# Shaping a minibinder for a YcgL domain

The target is the YcgL domain-containing protein KDI36_19615 from Gammaproteobacteria. Its binding site spans several strands and the neighbouring loops.

Target sequence: MSRILCDVYKSSIKADLYIYVNRAEGLDRVPEALLKQFGSPALALTFELHAERRMAREDPAVVMQNLAAHGYHLQLPPADTWHG

Starting binder, 70 residues: SISTLIRKIKKAIKILKYESPDDESQLNFIRYVEDYIRRVERAGSESESYEAQLREFLRILRIFVPEEEQ

Folding the sequences together gives this model.
């Protein structure tokens, strides 16, 4: 029964670009090169992340796995869906 | 339009409250958004800054609630 408090940071440069982190670690494990391209991060919200958490675009288990492995999860803007 | 954004935001908030009723941090965010909407509705004027902020709230809510003709 694994639950973490997750902070979602929004990019100041690109819409719909987000970095998820475990609040306990914050941005400490995010590569400097990534932050440079991400711009000034702004806290968008905090939520409780667990494997059953419903999310629209991301798989919560994958997010948790990336947080554990790398200290962050990057969500890219959605692709153009006109071809759908 | 501001009224369209507010409608979509309110719908997304209802869904999120239903799906994650015990997430206190998320409920705090929702209350903040609801307070902002009330201020915009009371102002009764159109503003690019209101519209931009409402769009940002909606983008954030789309992390959890899909855009399915809301």
């Amino acid at each position: 029964m694994s639950r973490i408090l997750c902070d979602v940071y929004k990019s100041s440069i690109k819409a719909d670009l987000y970095i998820y982190v475990n609040r306990a670690e914050g941005l400490d494990r995010v590569p400097e090169a990534l932050l440079k391209q991400f711009g000034s991060p702004a806290l968008a919200l905090t939520f409780e992340l667990h494997a059953e958490r419903r999310m629209a675009r991301e798989d919560p288990a994958v997010v948790m796995q990336n947080l554990a492995a790398h200290g962050y999860h990057l969500q890219l803007p959605p692709a153009d869906t006109w071809h759908g | 339009s501001i009224s369209t954004l507010i409608r979509k935001i309110k719908k997304a908030i209802k869904i999120l409250k239903y799906e994650s009723p015990d997430d206190e941090s998320q409920l705090n965010f929702i209350r903040y958004v609801e307070d902002y909407i009330r201020r915009v509705e009371r102002a009764g004027s159109e503003s690019e800054s209101y519209e931009a902020q409402l769009r940002e709230f909606l983008r954030i809510l789309r992390i959890f609630v899909p855009e399915e003709e809301q």

All structures and binding outcomes here are computed, and none comes from an experiment. Each mutant makes substitutions in the incumbent, the best binder so far, and is compared with it.

## 1. S20E + S25H + I63V

Q: Binder Ser20 hydrogen-bonds to target Arg53, Ser25 touches target Thr46, and Ile63 meets target Tyr18 and the Ala56 backbone. Should I expect S20E + S25H + I63V to boost binding?

A: No, expect a steep decline. The mutant cannot be placed reliably on the target, so contacts cannot explain the loss.

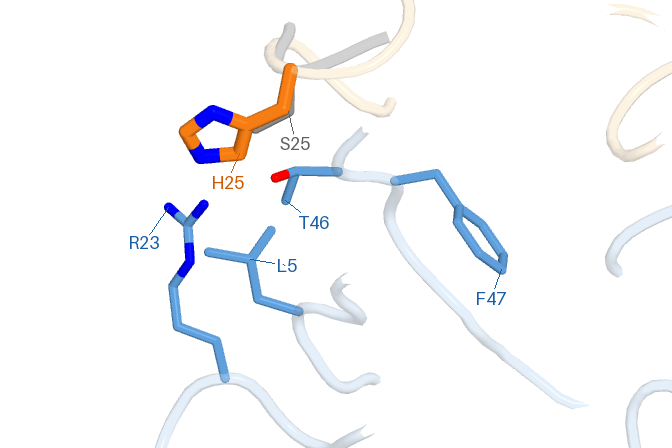
S25H laid onto the earlier pose near target Leu5, Thr46 and Phe47, with the old side chain gray, the new orange and target residues blue. In every panel, a dashed line is a polar contact in that particular model; a bond that most other predictions lack is treated as absent in the text.

## 2. D23N

Q: Binder loop residue Asp23 rests against target Phe47 and Glu48, hydrogen-bonds to the latter's backbone and forms a salt bridge with target Arg53. Would D23N make a stronger or weaker binder?

A: Far weaker, by prediction, with no dependable pose. Asparagine keeps the shape but drops the charge, suggesting that the salt bridge matters.

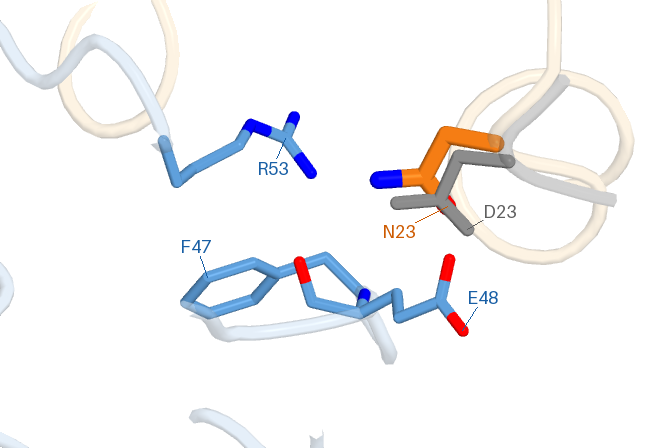
D23N laid onto the earlier pose near target Phe47, Glu48 and Arg53.

## 3. F64V

Q: Phe64, on binder helix 3, nestles among target Leu45, Phe47, Arg53 and Met55. Which bin fits F64V: stronger, weaker or no change?

A: Weaker, as modelled. Valine keeps those neighbours except Met55, and binder Ile63 loses its backbone hydrogen bond to target Ala56. The smaller side chain probably underfills this patch, shifting nearby contacts.

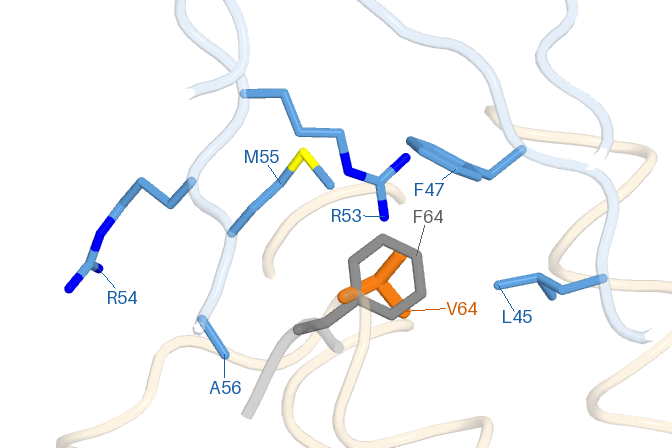
F64V with target Leu45, Phe47, Arg53 and Met55.

## 4. L16F + E56R + I60V

Q: Leu16, on binder helix 1, grazes target Arg53. On helix 3, Glu56 forms a salt bridge with target Lys10, and Ile60 covers target Ala44 and Leu45. Is L16F + E56R + I60V likely to boost binding?

A: No, expect a large drop. The pose becomes uncertain. Arginine may repel target Lys10, though the other substitutions could also be responsible.

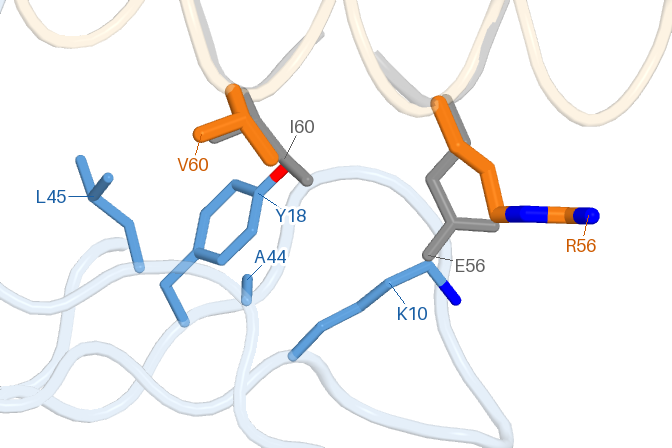
I60V and E56R with target Lys10, Tyr18, Ala44 and Leu45.

## 5. D23E + F29L + R59K

Q: Binder Asp23 pairs with target Arg53, Phe29 on helix 2 touches target Leu45, and Arg59 on helix 3 lies against target Ala15 and Asp16. Would D23E + F29L + R59K strengthen or weaken binding?

A: Predicted binding weakens greatly. Binder Leu29 keeps its contact and Lys59 pairs with target Asp16. Binder Glu23 switches its salt bridge to target Arg3 and sits near the negative charge of target Glu48, losing the bond to its backbone. Glutamate may be too long here, but it is not tested alone.

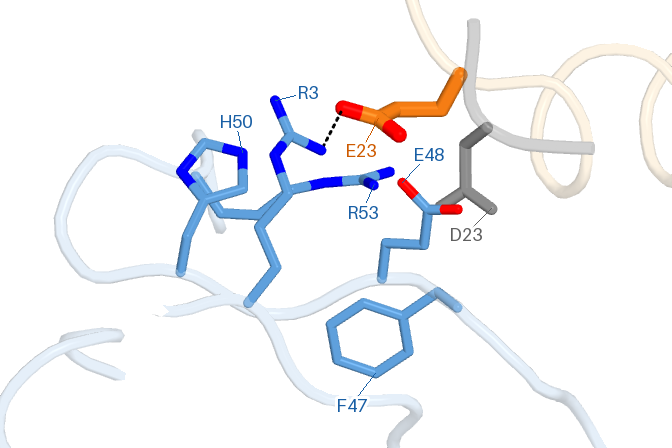
D23E with target Arg3, Glu48 and Arg53.

## 6. Q26F

Q: Gln26, on binder helix 2, hydrogen-bonds to target Arg53. How would you sort Q26F: stronger, weaker or no change?

A: Stronger, by prediction, and this mutant becomes the incumbent. The ring settles against target Leu45 and Phe47, while binder Phe64 loses touch with target Arg53. Burying hydrophobic surface apparently outweighs the lost hydrogen bond.

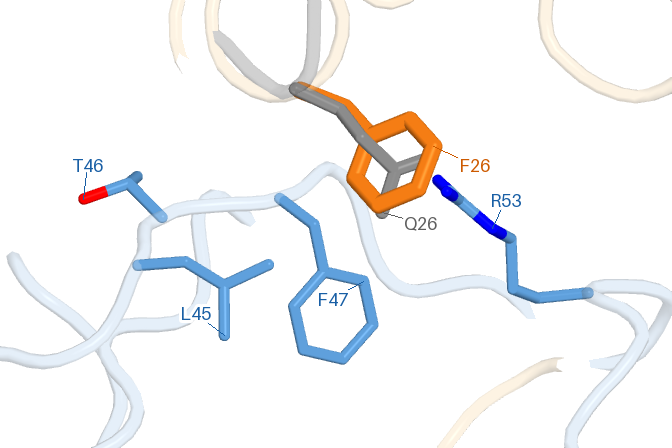
Q26F with target Leu45, Thr46, Phe47 and Arg53.

## 7. E56Q

Q: In the incumbent, Glu56 leans on target Lys10. Should I expect E56Q to boost binding?

A: No, expect about the same, and the incumbent stays. Glutamine only brushes the lysine, so a negative charge here seems dispensable.

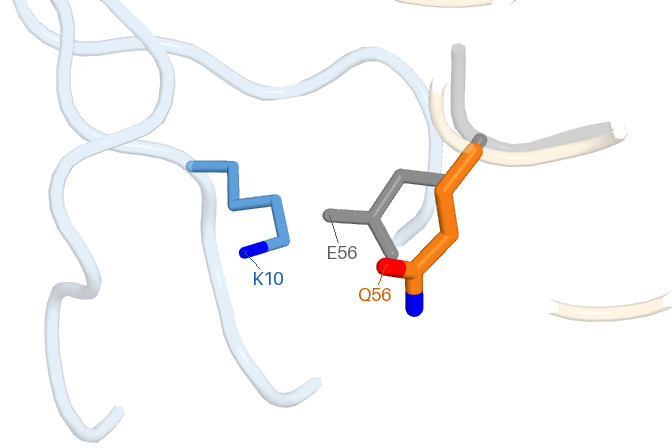
E56Q with target Lys10.

## 8. F29M + I60M + F64W

Q: Binder Phe29, Ile60 and Phe64 all gather around target Leu45. Would you call F29M + I60M + F64W a stronger or weaker binder?

A: Much weaker, as computed, and no trustworthy pose emerges. All the replacements are hydrophobic, so shape probably matters as well as oiliness.

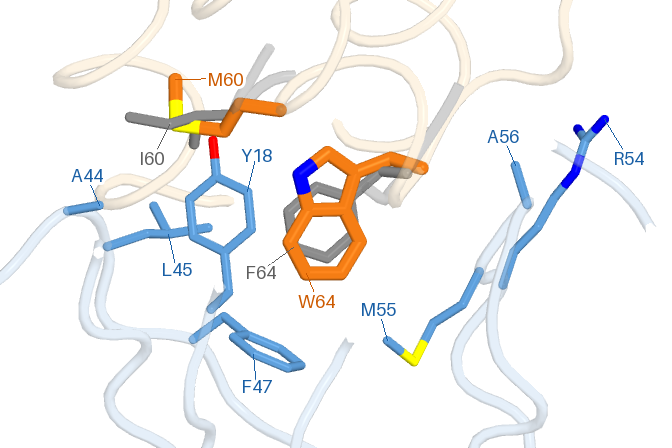
F64W and I60M with target Ala44, Leu45, Phe47 and Met55.

## 9. I63A

Q: Ile63, on binder helix 3, presses against target Tyr18 and shares a backbone hydrogen bond with target Ala56. Does I63A belong under stronger, weaker or no change?

A: Weaker, by a large predicted margin. Alanine keeps the backbone bond but cannot reach the tyrosine, and binder Ile60 trades target Ala44 for Tyr18. Covering that ring probably calls for a bulky side chain at position 63.

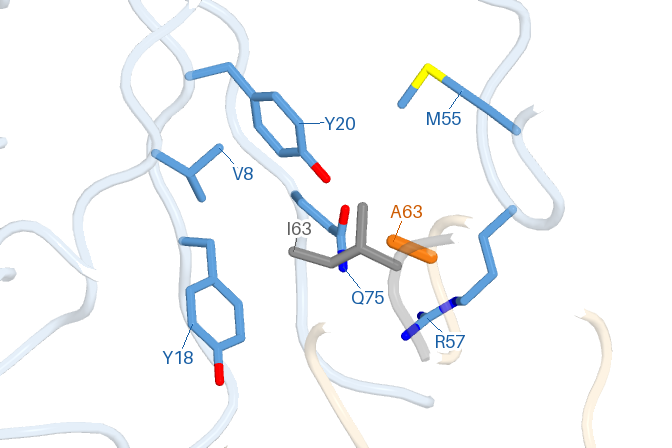
I63A with target Val8, Tyr18, Tyr20 and Met55.

## 10. F26V + F64D

Q: Binder Phe26 and Phe64 both contact target Leu45 and Phe47. Should F26V + F64D improve binding?

A: No, expect a sharp fall. The mutant has no reliable placement. Removing both rings and bringing a charge to a hydrophobic patch plausibly undermines the interface.

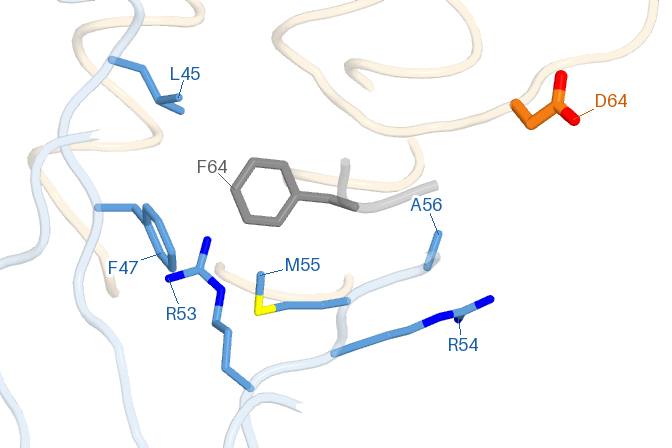
F64D laid onto the earlier pose near target Leu45, Phe47 and Met55.

## 11. I63R + F64Y

Q: Binder Ile63 touches target Tyr18, and Phe64 touches target Leu45, Phe47 and Met55. Would I63R + F64Y bind more strongly or more weakly?

A: Far more weakly, by prediction, with its pose unresolved. Burying either arginine's charge or tyrosine's hydroxyl could be costly.

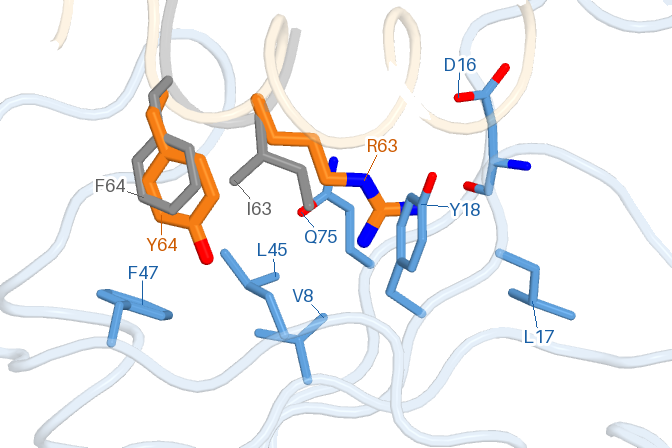
F64Y and I63R laid onto the earlier pose near target Tyr18, Leu45 and Phe47.

## 12. S25P + E56D

Q: Ser25, early in binder helix 2, touches target Thr46, and Glu56 meets target Lys10. Which bin takes S25P + E56D: stronger, weaker or no change?

A: Stronger, as modelled, and both substitutions carry forward. Proline reaches target Leu5 as well as Thr46, aspartate forms a salt bridge with target Lys10, and binder Phe26 gains a backbone hydrogen bond with target Thr46. Proline may steady the helix start against the strand, though either substitution could supply the gain.

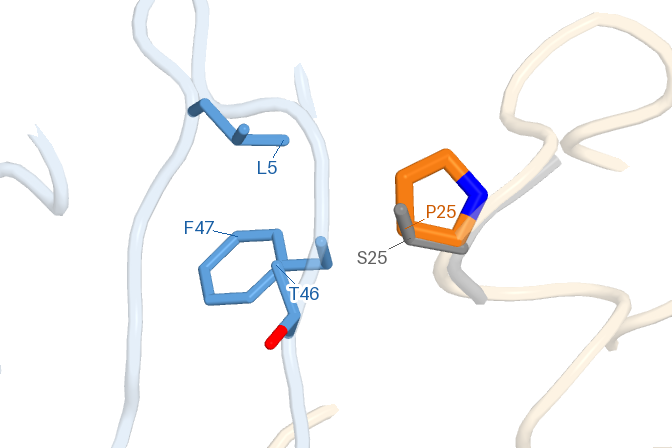
S25P with target Leu5, Thr46 and Phe47.

## 13. S20D + V65L + E67L

Q: In the binder's loops, Ser20 hydrogen-bonds to target Arg53, Val65 skims target Ala56, and Glu67 has no lasting partner. Should I expect S20D + V65L + E67L to boost binding?

A: Yes, a boost is predicted, making this the incumbent. Binder Asp20 forms salt bridges with target Arg3 and Arg53 and hydrogen-bonds to target His50. Binder Leu67 lies against target Ala56 and Arg57, while Leu65 remains peripheral. Charge pairing and added nonpolar contact may both contribute.

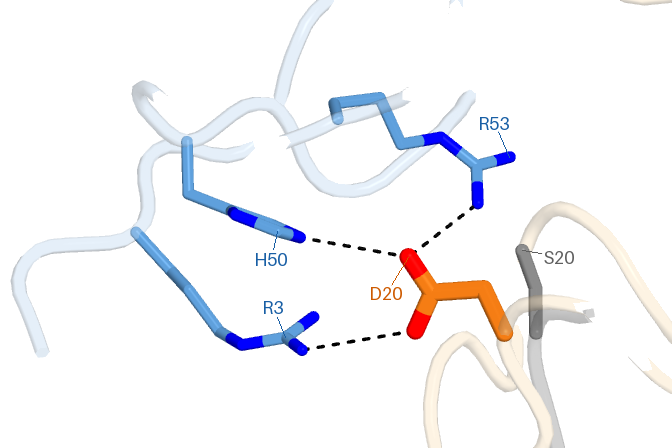
S20D with target Arg3, His50 and Arg53.

## 14. E19A + F26H + R62Y

Q: Binder Glu19, on helix 1, forms a salt bridge with target Arg54, Phe26 covers target Leu45 and Phe47, and Arg62 grazes target Ala56. Would E19A + F26H + R62Y be stronger or weaker?

A: Much weaker, by prediction. Alanine loses the salt bridge, and tyrosine stays marginal. Histidine hydrogen-bonds to target Arg53, as glutamine does in the starting binder, and leaves the hydrophobic patch. That uncovering is a plausible contributor.

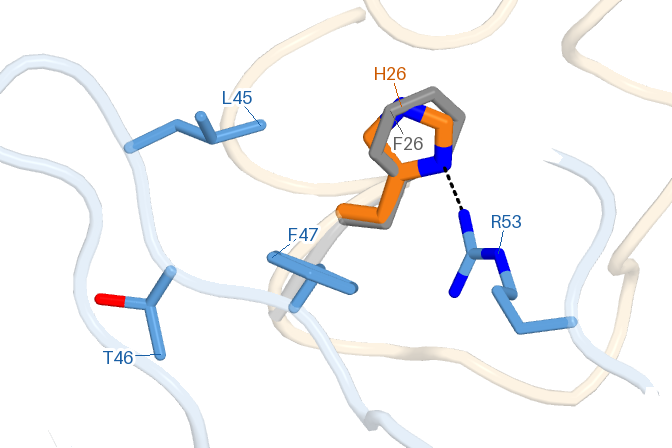
F26H with target Leu45, Thr46, Phe47 and Arg53.

## 15. D22F + R59K + I60E

Q: Binder loop residue Asp22 brushes target Arg3, Arg59 meets target Ala15 and Asp16, and Ile60 covers target Ala44 and Leu45. Is D22F + R59K + I60E stronger, weaker or unchanged?

A: Far weaker, as computed, despite new salt bridges from binder Lys59 to target Asp16 and from binder Glu60 to target Lys10. Binder Phe22 finds no stable partner. The glutamate still lies against target Ala44 and Leu45, where burying its charge may cost more than pairing repays.

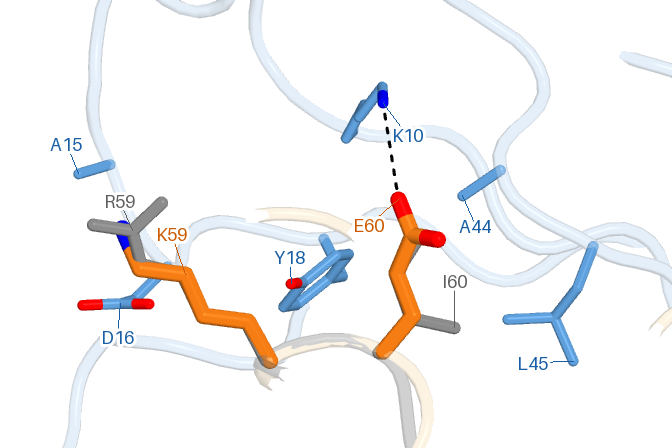
I60E and R59K with target Lys10, Asp16, Ala44 and Leu45.

## 16. E19L + I63L

Q: Binder Glu19 pairs with target Arg54, and Ile63 contacts target Tyr18 and Ala56. Should I expect E19L + I63L to boost binding?

A: No, expect little change, so the incumbent remains. Binder Leu63 preserves isoleucine's contacts. Binder Leu19 touches target Arg54 and makes a backbone hydrogen bond with it. Binder Asp20 takes over that salt bridge while releasing target Arg3 and His50, and these exchanges may roughly cancel.

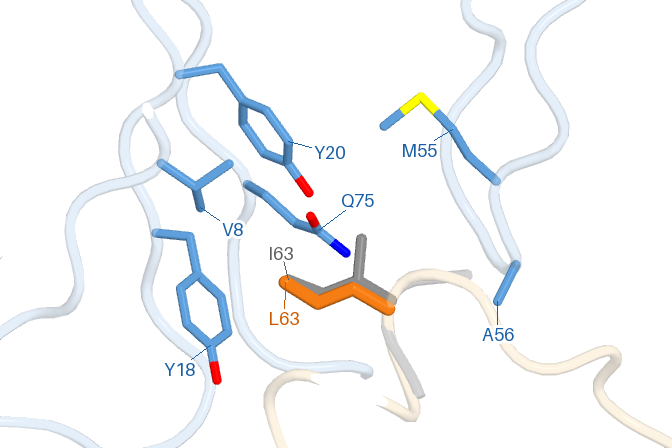
I63L with target Val8, Tyr18, Tyr20 and Ala56.

## The resulting design

Best sequence overall: SISTLIRKIKKAIKILKYEDPDDEPFLNFIRYVEDYIRRVERAGSESESYEAQLRDFLRILRIFLPLEEQ

Mutant 13 carries S20D + S25P + Q26F + E56D + V65L + E67L. It is predicted to bind far better than the starting binder, with a confidently modelled interface.

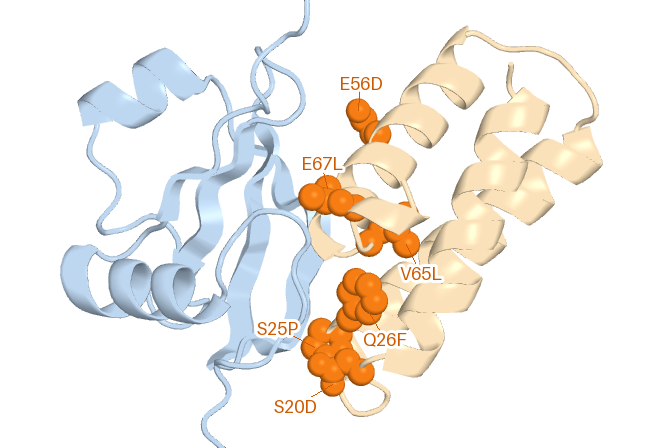
The whole final complex, target pale blue and binder pale orange, with side chains that differ from the start as orange spheres.

## What this target wants

The predictions favor a closely fitted hydrophobic centre. Binder Phe26 and Phe64 cover target Leu45 and Phe47, supported by binder Phe29 and Ile60. Binder position 63 suits isoleucine, or apparently leucine, against target Tyr18.

Beside that centre, they favor aspartate at binder position 23, facing target Arg53. Binder Asp20 with Leu67, and Pro25 with Asp56, add contacts in favored mutants, though their individual contributions are unknown.

They disfavor shrinking binder positions 63 or 64 and neutralizing position 23. Mutants that bring charged or polar groups into the hydrophobic centre also fare poorly in the predictions, even when new salt bridges form.